# Nanobody mutations against a Bacteriovorax response regulatory domain

The binder covered a surface made of one helix, the neighbouring strand and nearby loops, where aromatic and aliphatic side chains lay beside glutamates. This surface belonged to a response regulatory domain-containing protein from unclassified Bacteriovorax, and the binder was a 119-residue nanobody. All structures and binding effects described here were computed, and none was measured.

Target sequence: MASKIVLVDDDDKIAELSGQSLISKGYDVTIFTEPALAIEFILTHSDVDIIITDNIMPGINGQELIEKCYEERPDLKFILATGDDSSGIEISQYNNSVVIVPKPFKRKDLIDAIEAFK

Starting nanobody: QVQLVESGGGLVQAGGTLKLSCAASGSIASLDLMAWYRQAPGKQRELVASIFGDYPINYADSVKGRFTISKDNAENTLYLRMNSLKPEDTAVYYCKASELLGRLLYSYWGQGTQVTVSS

Predicted starting complex, target first:
């Protein structure tokens, strides 16, 4: 049974490339470039299991997205994709529901993170 | 700003059918989410069914196969057809809509309509 994944990245090209790469491996991925829409979708679709989000995004960043979604759905799992400066990222409050994947990453890095939640 | 007004609630016997309507004050064609929620006495409000853009229609497990959500963009109306009603379906039913304007999501709620299913 394939996990239902929401992928969020404000860069259209990166979001599509990353999302289609996972789709090609049989994952059920819904792609958003607007974090506010992604949050609304996640909170109205209880079958969503895993969120892959970029960190730096205009408006709502990845950490804010995680906070909002976890508050309502603490069963969710999150993969936070971030660049060189991850030192200020605090995730201990999420009870191991958040995994950080450093950029740059390959499809295997995302798949490994997804499979680690199982 | 969108105003939503629900109608079609009432008292019905178990096994019966009701059709709820949610009339919108403006165009619904551009809304990102339209949904029905319900709240039974002493319970949290819960999602019943939703239409999110062109994504597959979503139903709560408890209503799948019995309820049908639909919308009519020309009439600016969202519908919920409820078949095979059970006493557990007794609740106030609320219409919700959401839209993205810029980078902010705006949500609108109707006032609710009471559905009571007698055994």
């Amino acid at each position: 049974m394939a996990s239902k994944i929401v992928l969020v990245d404000d860069d259209d090209k990166i979001a599509e490339l990353s999302g289609q790469s996972l789709i090609s491996k049989g994952y059920d991925v819904t792609i958003f470039t607007e974090p506010a829409l992604a949050i609304e979708f996640i909170l109205t679709h209880s079958d969503v299991d895993i969120i892959i989000t970029d960190n730096i995004m205009p408006g709502i960043n990845g950490q804010e997205l995680i906070e909002k979604c976890y508050e309502e759905r603490p069963d969710l799992k999150f993969i936070l994709a971030t660049g060189d400066d991850s030192s200020g990222i605090e995730i201990s409050q999420y009870n191991n529901s958040v995994v950080i994947v450093p950029k740059p990453f390959k499809r295997k890095d995302l798949i490994d993170a997804i499979e680690a939640f199982k | 700003q969108v105003q939503l007004v629900e109608s079609g609630g009432g008292l019905v016997q178990a096994g019966g059918t009701l059709k709820l309507s949610c009339a919108a004050s403006g165009s619904i064609a551009s809304l990102d989410l339209m949904a029905w929620y319900r709240q039974a006495p002493g319970k949290q409000r819960e999602l019943v069914a939703s239409i999110f853009g062109d994504y597959p229609i979503n139903y709560a497990d408890s209503v799948k196969g019995r309820f049908t959500i639909s919308k009519d963009n020309a009439e600016n109306t969202l519908y919920l057809r409820m078949n095979s009603l059970k006493p557990e379906d007794t609740a106030v039913y609320y219409c919700k809509a959401s839209e993205l304007l810029g980078r902010l999501l705006y949500s609108y709620w109707g006032q609710g309509t009471q559905v009571t299913v007698s055994s």

Residues are numbered sequentially along each chain, without an antibody numbering scheme. Every mutation was made in the binder. Each mutant was built from and compared with the running best, initially the starting nanobody, and was carried forward only where stated.

Mutant 1. After L to N at position 33, in CDR1, predicted affinity decreased sharply relative to the running best. The leucine had rested against the target's helix residues E40 and T44, whereas asparagine left both and only grazed L37. A small polar amide was probably a poor substitute for the nonpolar bulk that had covered this part of the helix.

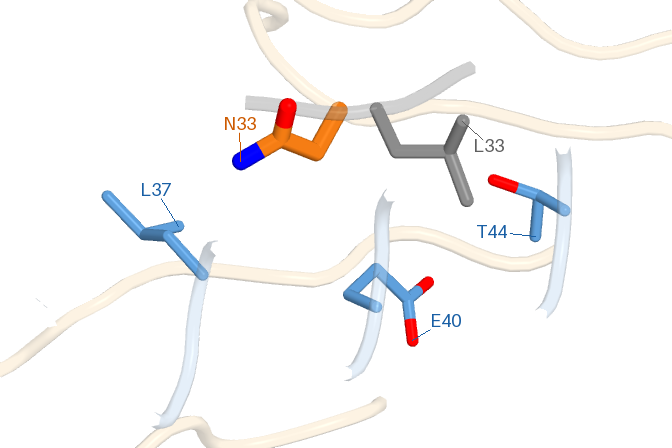
L to N at position 33 near target L37, E40 and T44, with the old side chain gray, the new one orange and target residues blue. These views use one predicted model apiece and draw its polar contacts as dashes; the description keeps to bonds found in a majority of the models.

Mutant 2. Once L to F at position 33 was in the sequence, expected affinity was essentially unchanged. Phenylalanine lay against target E40 and T44 as leucine had, and binder Y55 added a contact with target F32. The site appeared to accept either hydrophobic shape, but the mutation was not kept.

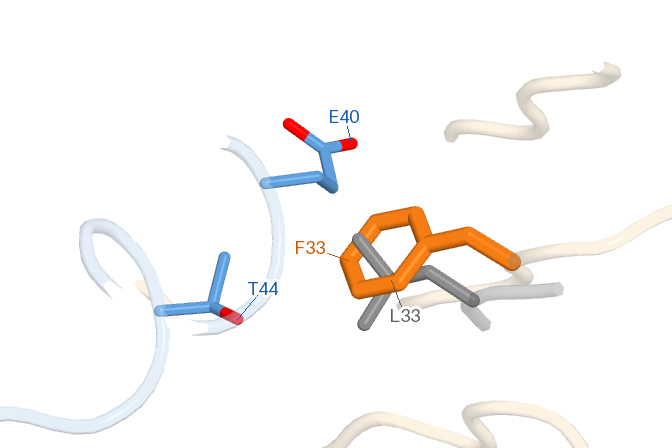
L to F at position 33, beside target E40 and T44.

Mutant 3. Introduced together, N to T at position 58, S to H at position 98 and L to N at position 100 severely compromised modelled affinity. In CDR2, N58 had hydrogen-bonded to the backbone of target T44 and touched H45. In CDR3, S98 had hydrogen-bonded to target E40, and L100 had leaned on E34 and L37. The mutant could not be placed reliably on the target, so the loss could not be traced to any one of these sites.

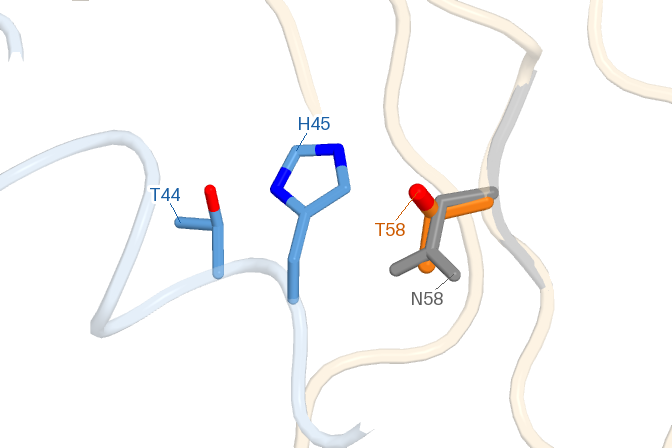
N to T at position 58 near target T44 and H45, with the mutant laid onto the earlier pose.

Mutant 4. With L to K at position 100, computed affinity fell steeply. Leucine had sat against target E34 and L37, and lysine gave no dependable binding geometry. Although a positive charge might seem a natural partner for E34, the result suggested that nonpolar contact beside L37 mattered more.

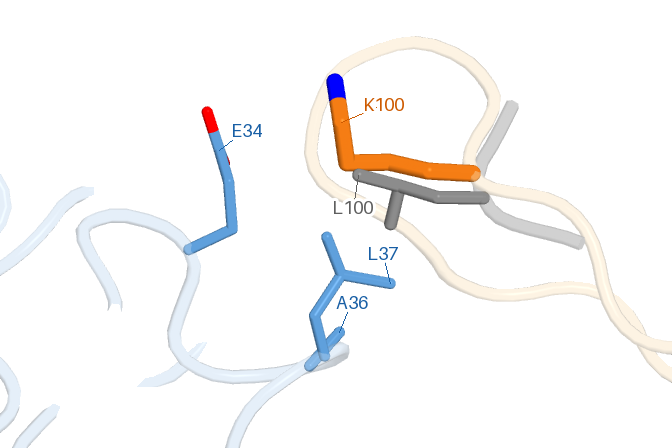
L to K at position 100, with target E34, A36 and L37.

Mutant 5. Once F to Y at position 52, S to H at position 98 and L to M at position 100 were present, predicted affinity was much lower. F52 in CDR2 had occupied the centre of the interface, among target F32, L37, E40, F41 and H45. A hydroxyl may have been hard to bury there, but the residues contacting target E40 and L37 from CDR3 changed too, and no clear pose remained to separate the effects.

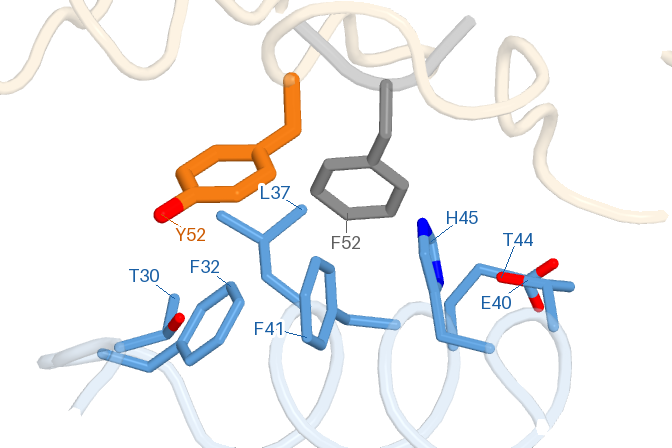
F to Y at position 52, among target F32, L37, E40, F41 and H45.

Mutant 6. Combining S to N at position 50, Y to W at position 55 and N to H at position 58 gave a badly weakened predicted affinity. All lay in CDR2, where S50 had brushed target T44 and H45, Y55 had covered T30 and F41, and N58 had bonded to the T44 backbone. Each replacement was larger, so crowding was plausible, although the mutant's placement was too uncertain to show it.

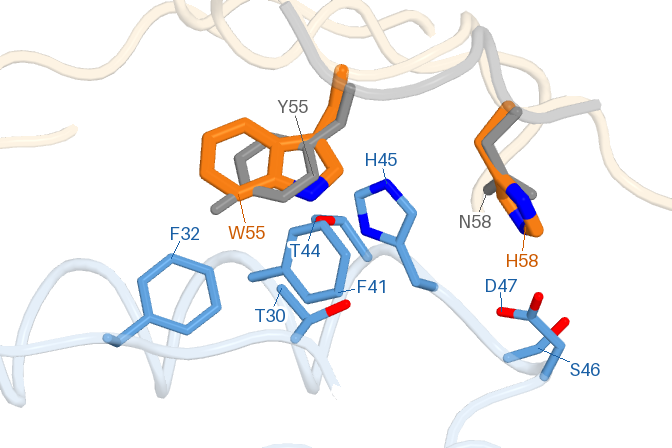
Y to W at position 55 and N to H at position 58, near target T30, F32, F41, T44 and H45.

Mutant 7. Following S to L at position 50, Y to Q at position 55 and R to T at position 103, modelled affinity decreased greatly. The mutations added bulk near target T44 and H45, removed the ring lying on T30 and F41, and shortened the CDR3 side chain that had reached the target's loop at P58. No convincing complex emerged, and their separate effects stayed unknown.

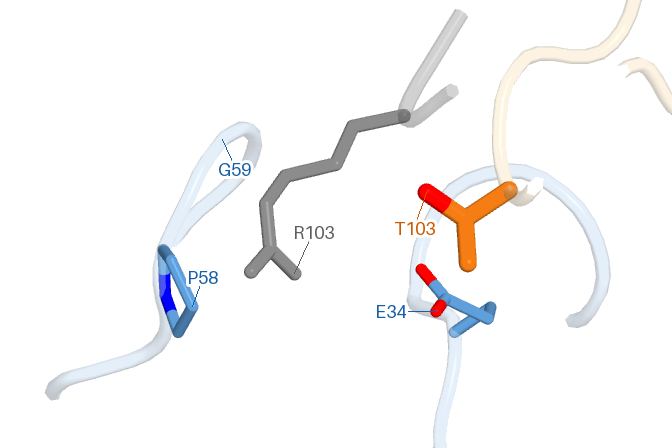
R to T at position 103 near target E34, P58 and G59, with the mutant superposed on the earlier pose.

Mutant 8. With D to S at position 32, F to Y at position 52 and S to T at position 98 in the sequence, expected affinity was far lower. D32 in CDR1 had touched target L37, F52 had filled the central hydrophobic patch, and S98 had bonded to E40. The mutant had no well-defined pose. It shared tyrosine 52 with mutant 5, which cast suspicion on that residue without isolating it.

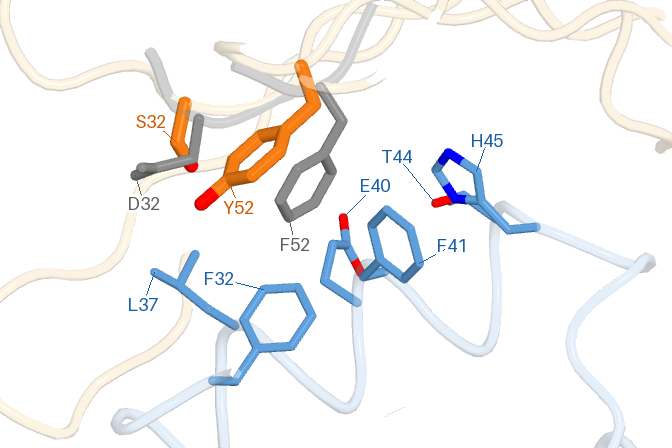
F to Y at position 52 and D to S at position 32 near target F32, L37, E40 and F41, with the mutant laid onto the earlier pose.

Mutant 9. Introduced into the binder, R to H at position 103 improved predicted affinity. Histidine retained arginine's contact with target P58 and added a hydrogen bond to E34. Binder L104 also came to rest on target I60, while S98 lost its hydrogen bond to E40. The compact ring probably suited the site because it could lie against proline while presenting a donor to glutamate. This mutant became the running best.

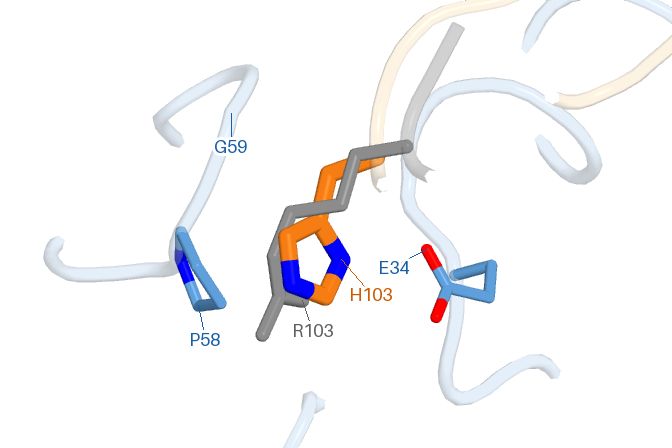
R to H at position 103, with target E34, P58 and G59.

Mutant 10. After L to I at position 33, F to L at position 52 and S to G at position 98, computed affinity dropped heavily. In the new running best, L33 and S98 only skimmed target L37 and E40 respectively, whereas F52 pressed against F32, L37, E40 and F41. Losing the central ring was therefore a plausible cause, but it was not tested alone and the mutant could not be positioned reliably.

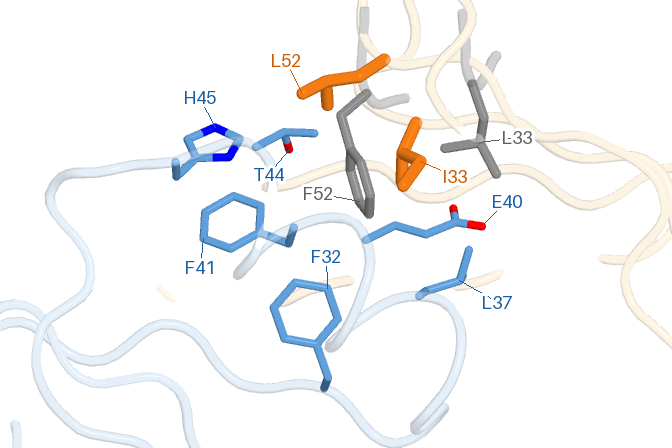
F to L at position 52 and L to I at position 33, near target F32, L37, E40, F41 and T44.

Mutant 11. Once Y to E at position 55 was in place, predicted affinity was much lower. Tyrosine had spanned target T30 on the strand and F41 on the helix, and glutamate yielded no trustworthy pose. Replacing a flat ring with a carboxylate presumably sacrificed packing and put charge against a largely nonpolar patch.

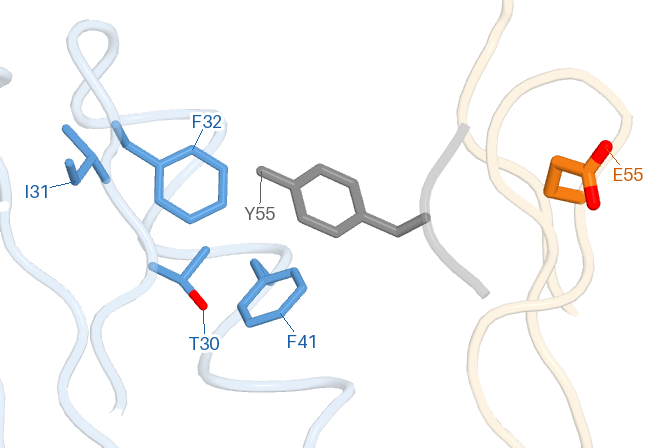
Y to E at position 55 near target T30, I31, F32 and F41, with the mutant overlaid on the earlier pose.

Mutant 12. Together, A to S at position 29, Y to H at position 55 and L to E at position 104 severely compromised expected affinity. A29 in CDR1 had made no lasting contact with the target, while Y55 had lain on T30 and F41, and L104 on I60. Both hydrophobic contact sites received more polar residues, and either might have explained the absence of a settled pose.

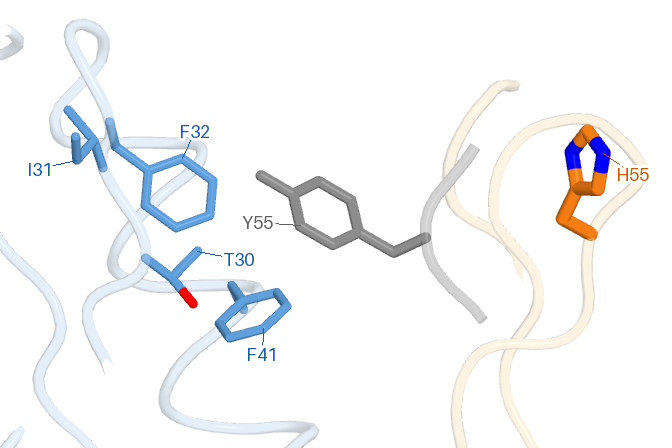
Y to H at position 55 near target T30, I31, F32 and F41, with the mutant laid onto the earlier pose.

Mutant 13. Following L to Y at position 105, in CDR3, modelled affinity decreased sharply. Leucine had rested on target E40. The mutant adopted a different pose, in which tyrosine met target T30, F32, L37 and F41 and formed a backbone-to-backbone hydrogen bond with I31. It thus occupied the patch previously held by binder F52 and Y55, suggesting that one well-connected residue did not compensate for abandoning the original arrangement.

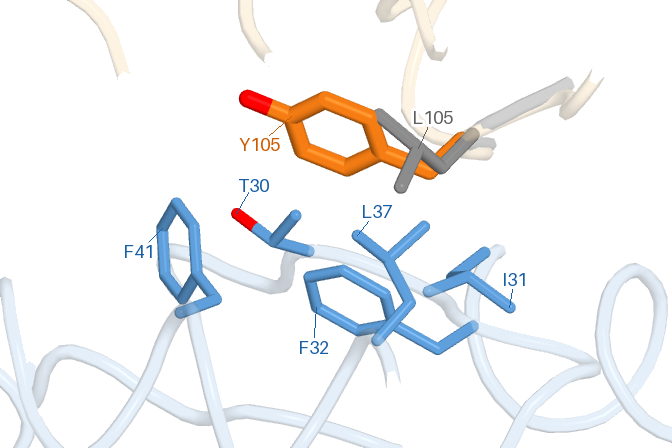
L to Y at position 105 with target T30, I31, F32, L37 and F41, showing the old binder laid onto the new pose.

Mutant 14. Once F to Y at position 52, Y to N at position 55 and N to S at position 58 were combined, predicted affinity was far lower. This altered both CDR2 rings flanking target F41 and shortened the side chain that had bonded to the T44 backbone. The binding geometry became uncertain, and tyrosine 52 again could not be judged apart from its companions.

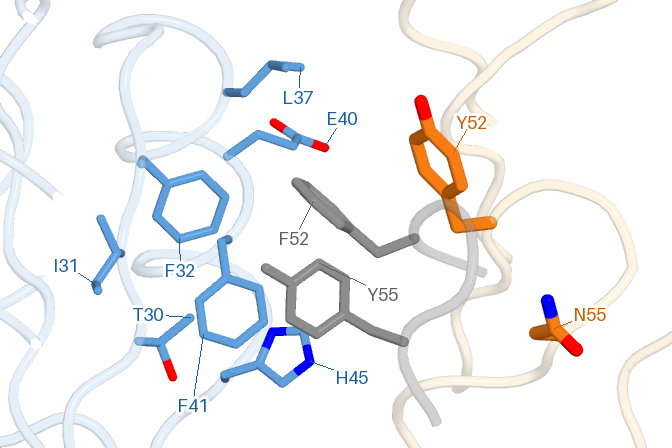
F to Y at position 52 and Y to N at position 55 near target T30, F32, L37 and F41, with the mutant superposed on the earlier pose.

Mutant 15. Introduced together, L to M at position 31, L to F at position 33 and Y to F at position 55 improved computed affinity. Position 31 in CDR1 had no persistent target contact before or after. F33 settled on target E40 and T44, where the running best's leucine had only grazed L37, and F55 added target F32 to tyrosine's contacts with T30 and F41. Binder D32 regained target L37, while F52 lost target F32 and N58 lost H45. Fuller nonpolar coverage may have helped, but no single mutation could be credited, and F33 alone had been neutral in the starting nanobody. All three were carried forward in the new running best.

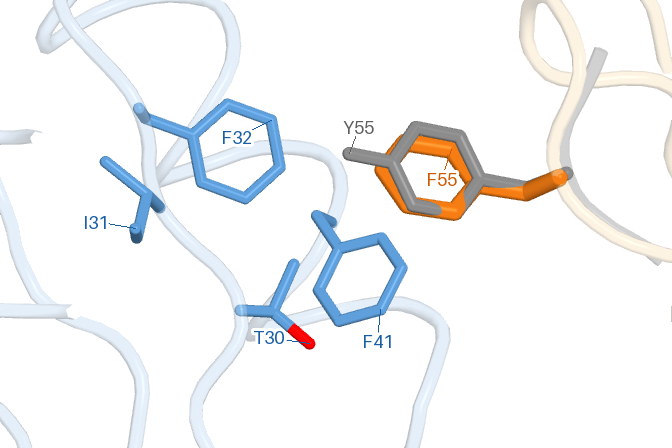
Y to F at position 55, with target T30, I31, F32 and F41.

Mutant 16. After F to L at position 52, F to D at position 55 and G to R at position 102, expected affinity fell steeply. The two rings had jointly covered target T30, F32, L37, E40 and F41, while G102 in CDR3 had just reached E34. No reliable complex was found. The result was consistent with the poor showing of glutamate at 55, though the other mutations could also have contributed.

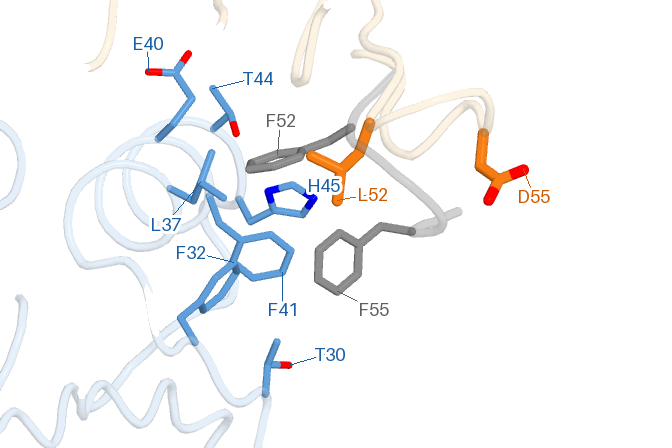
F to L at position 52 and F to D at position 55 near target T30, F32, L37, E40 and F41, with the mutant laid onto the earlier pose.

Mutant 17. With F to R at position 33 in the sequence, predicted affinity was much lower. Phenylalanine had covered target E40 and T44, and arginine left the binder without a clear pose. E40 already formed a salt bridge with binder K96, so another positive charge may have offered little in exchange for the lost hydrophobic contact.

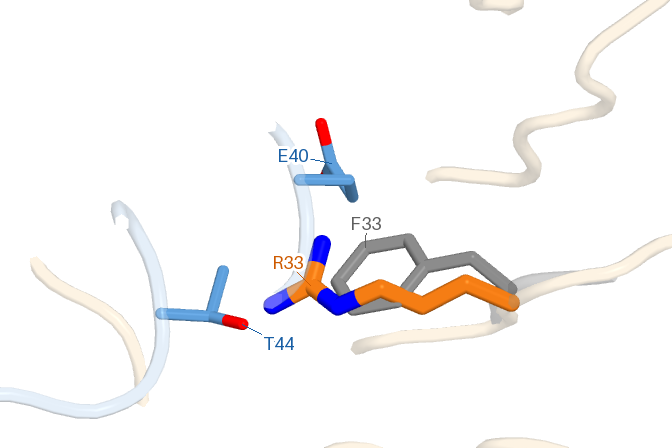
F to R at position 33 near target E40 and T44, with the mutant overlaid on the earlier pose.

Mutant 18. The combination of F to Y at position 33, K to T at position 96 and L to F at position 104 badly compromised modelled affinity. It added a hydroxyl to the ring on target E40 and T44, removed the CDR3 lysine paired with E40, and enlarged the side chain resting on G59 and I60. Losing the salt bridge was one possible cause, but the doubtful placement left this unresolved.

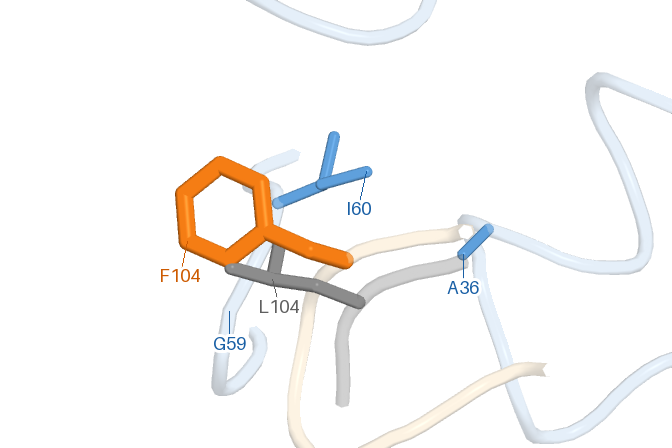
L to F at position 104 near target A36, G59 and I60, with the mutant laid onto the earlier pose.

Mutant 19. Following D to E at position 32, predicted affinity was roughly maintained. Glutamate touched target L37 just as aspartate had, so the extra methylene apparently added nothing useful. The mutation was not kept.

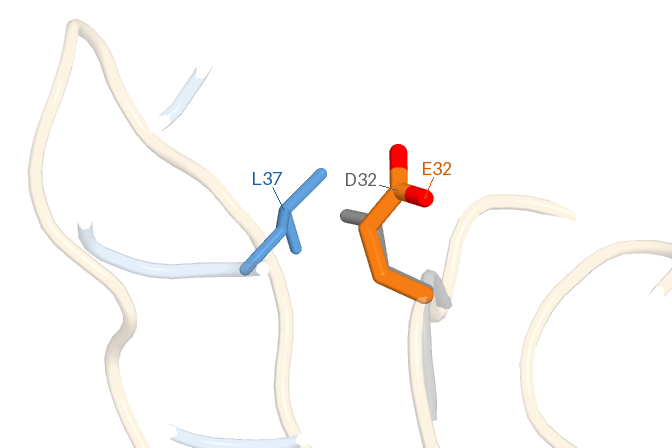
D to E at position 32, beside target L37.

The best design overall was mutant 15, carrying M31, F33, F55 and H103. Its interface was modelled with confidence, and its predicted affinity was far higher than that of the starting nanobody.

Final nanobody: QVQLVESGGGLVQAGGTLKLSCAASGSIASMDFMAWYRQAPGKQRELVASIFGDFPINYADSVKGRFTISKDNAENTLYLRMNSLKPEDTAVYYCKASELLGHLLYSYWGQGTQVTVSS

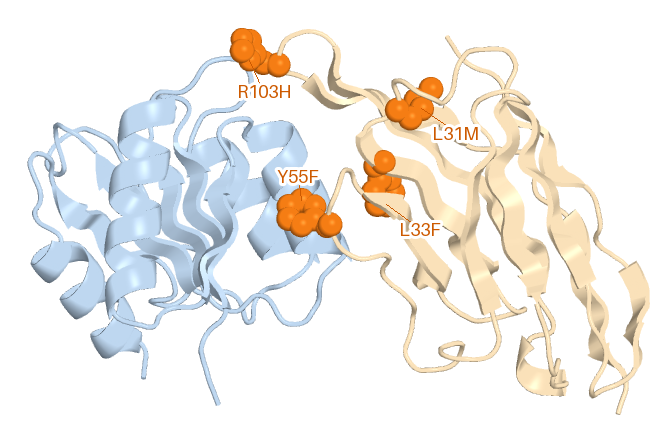
The whole final complex, with the target pale blue, the binder pale orange and side chains that differ from the start as orange spheres.

The predictions favored hydrophobic coverage of the target's helix and adjoining strand. Binder F52 lay on target L37, E40 and F41, and was never replaced in isolation. Position 55 suited phenylalanine or tyrosine over target T30 and F41, and position 33 suited phenylalanine or leucine near E40 and T44. Leucines completed the surface, with binder L47 on target T44, L100 on E34 and L37, L104 on G59 and I60, and L105 on E40. Position 32 accepted either acidic residue.

Around this core, the favored design held specific polar contacts: binder H103 to target E34 beside P58, K96 to E40, and N58 to the T44 backbone. Of these residues, only H103 was supported by a single mutation. The predictions argued against asparagine or arginine at 33, glutamate at 55, lysine at 100 and tyrosine at 105. In particular, they did not favor trading a hydrophobic contact for a positive charge simply because a target glutamate lay nearby.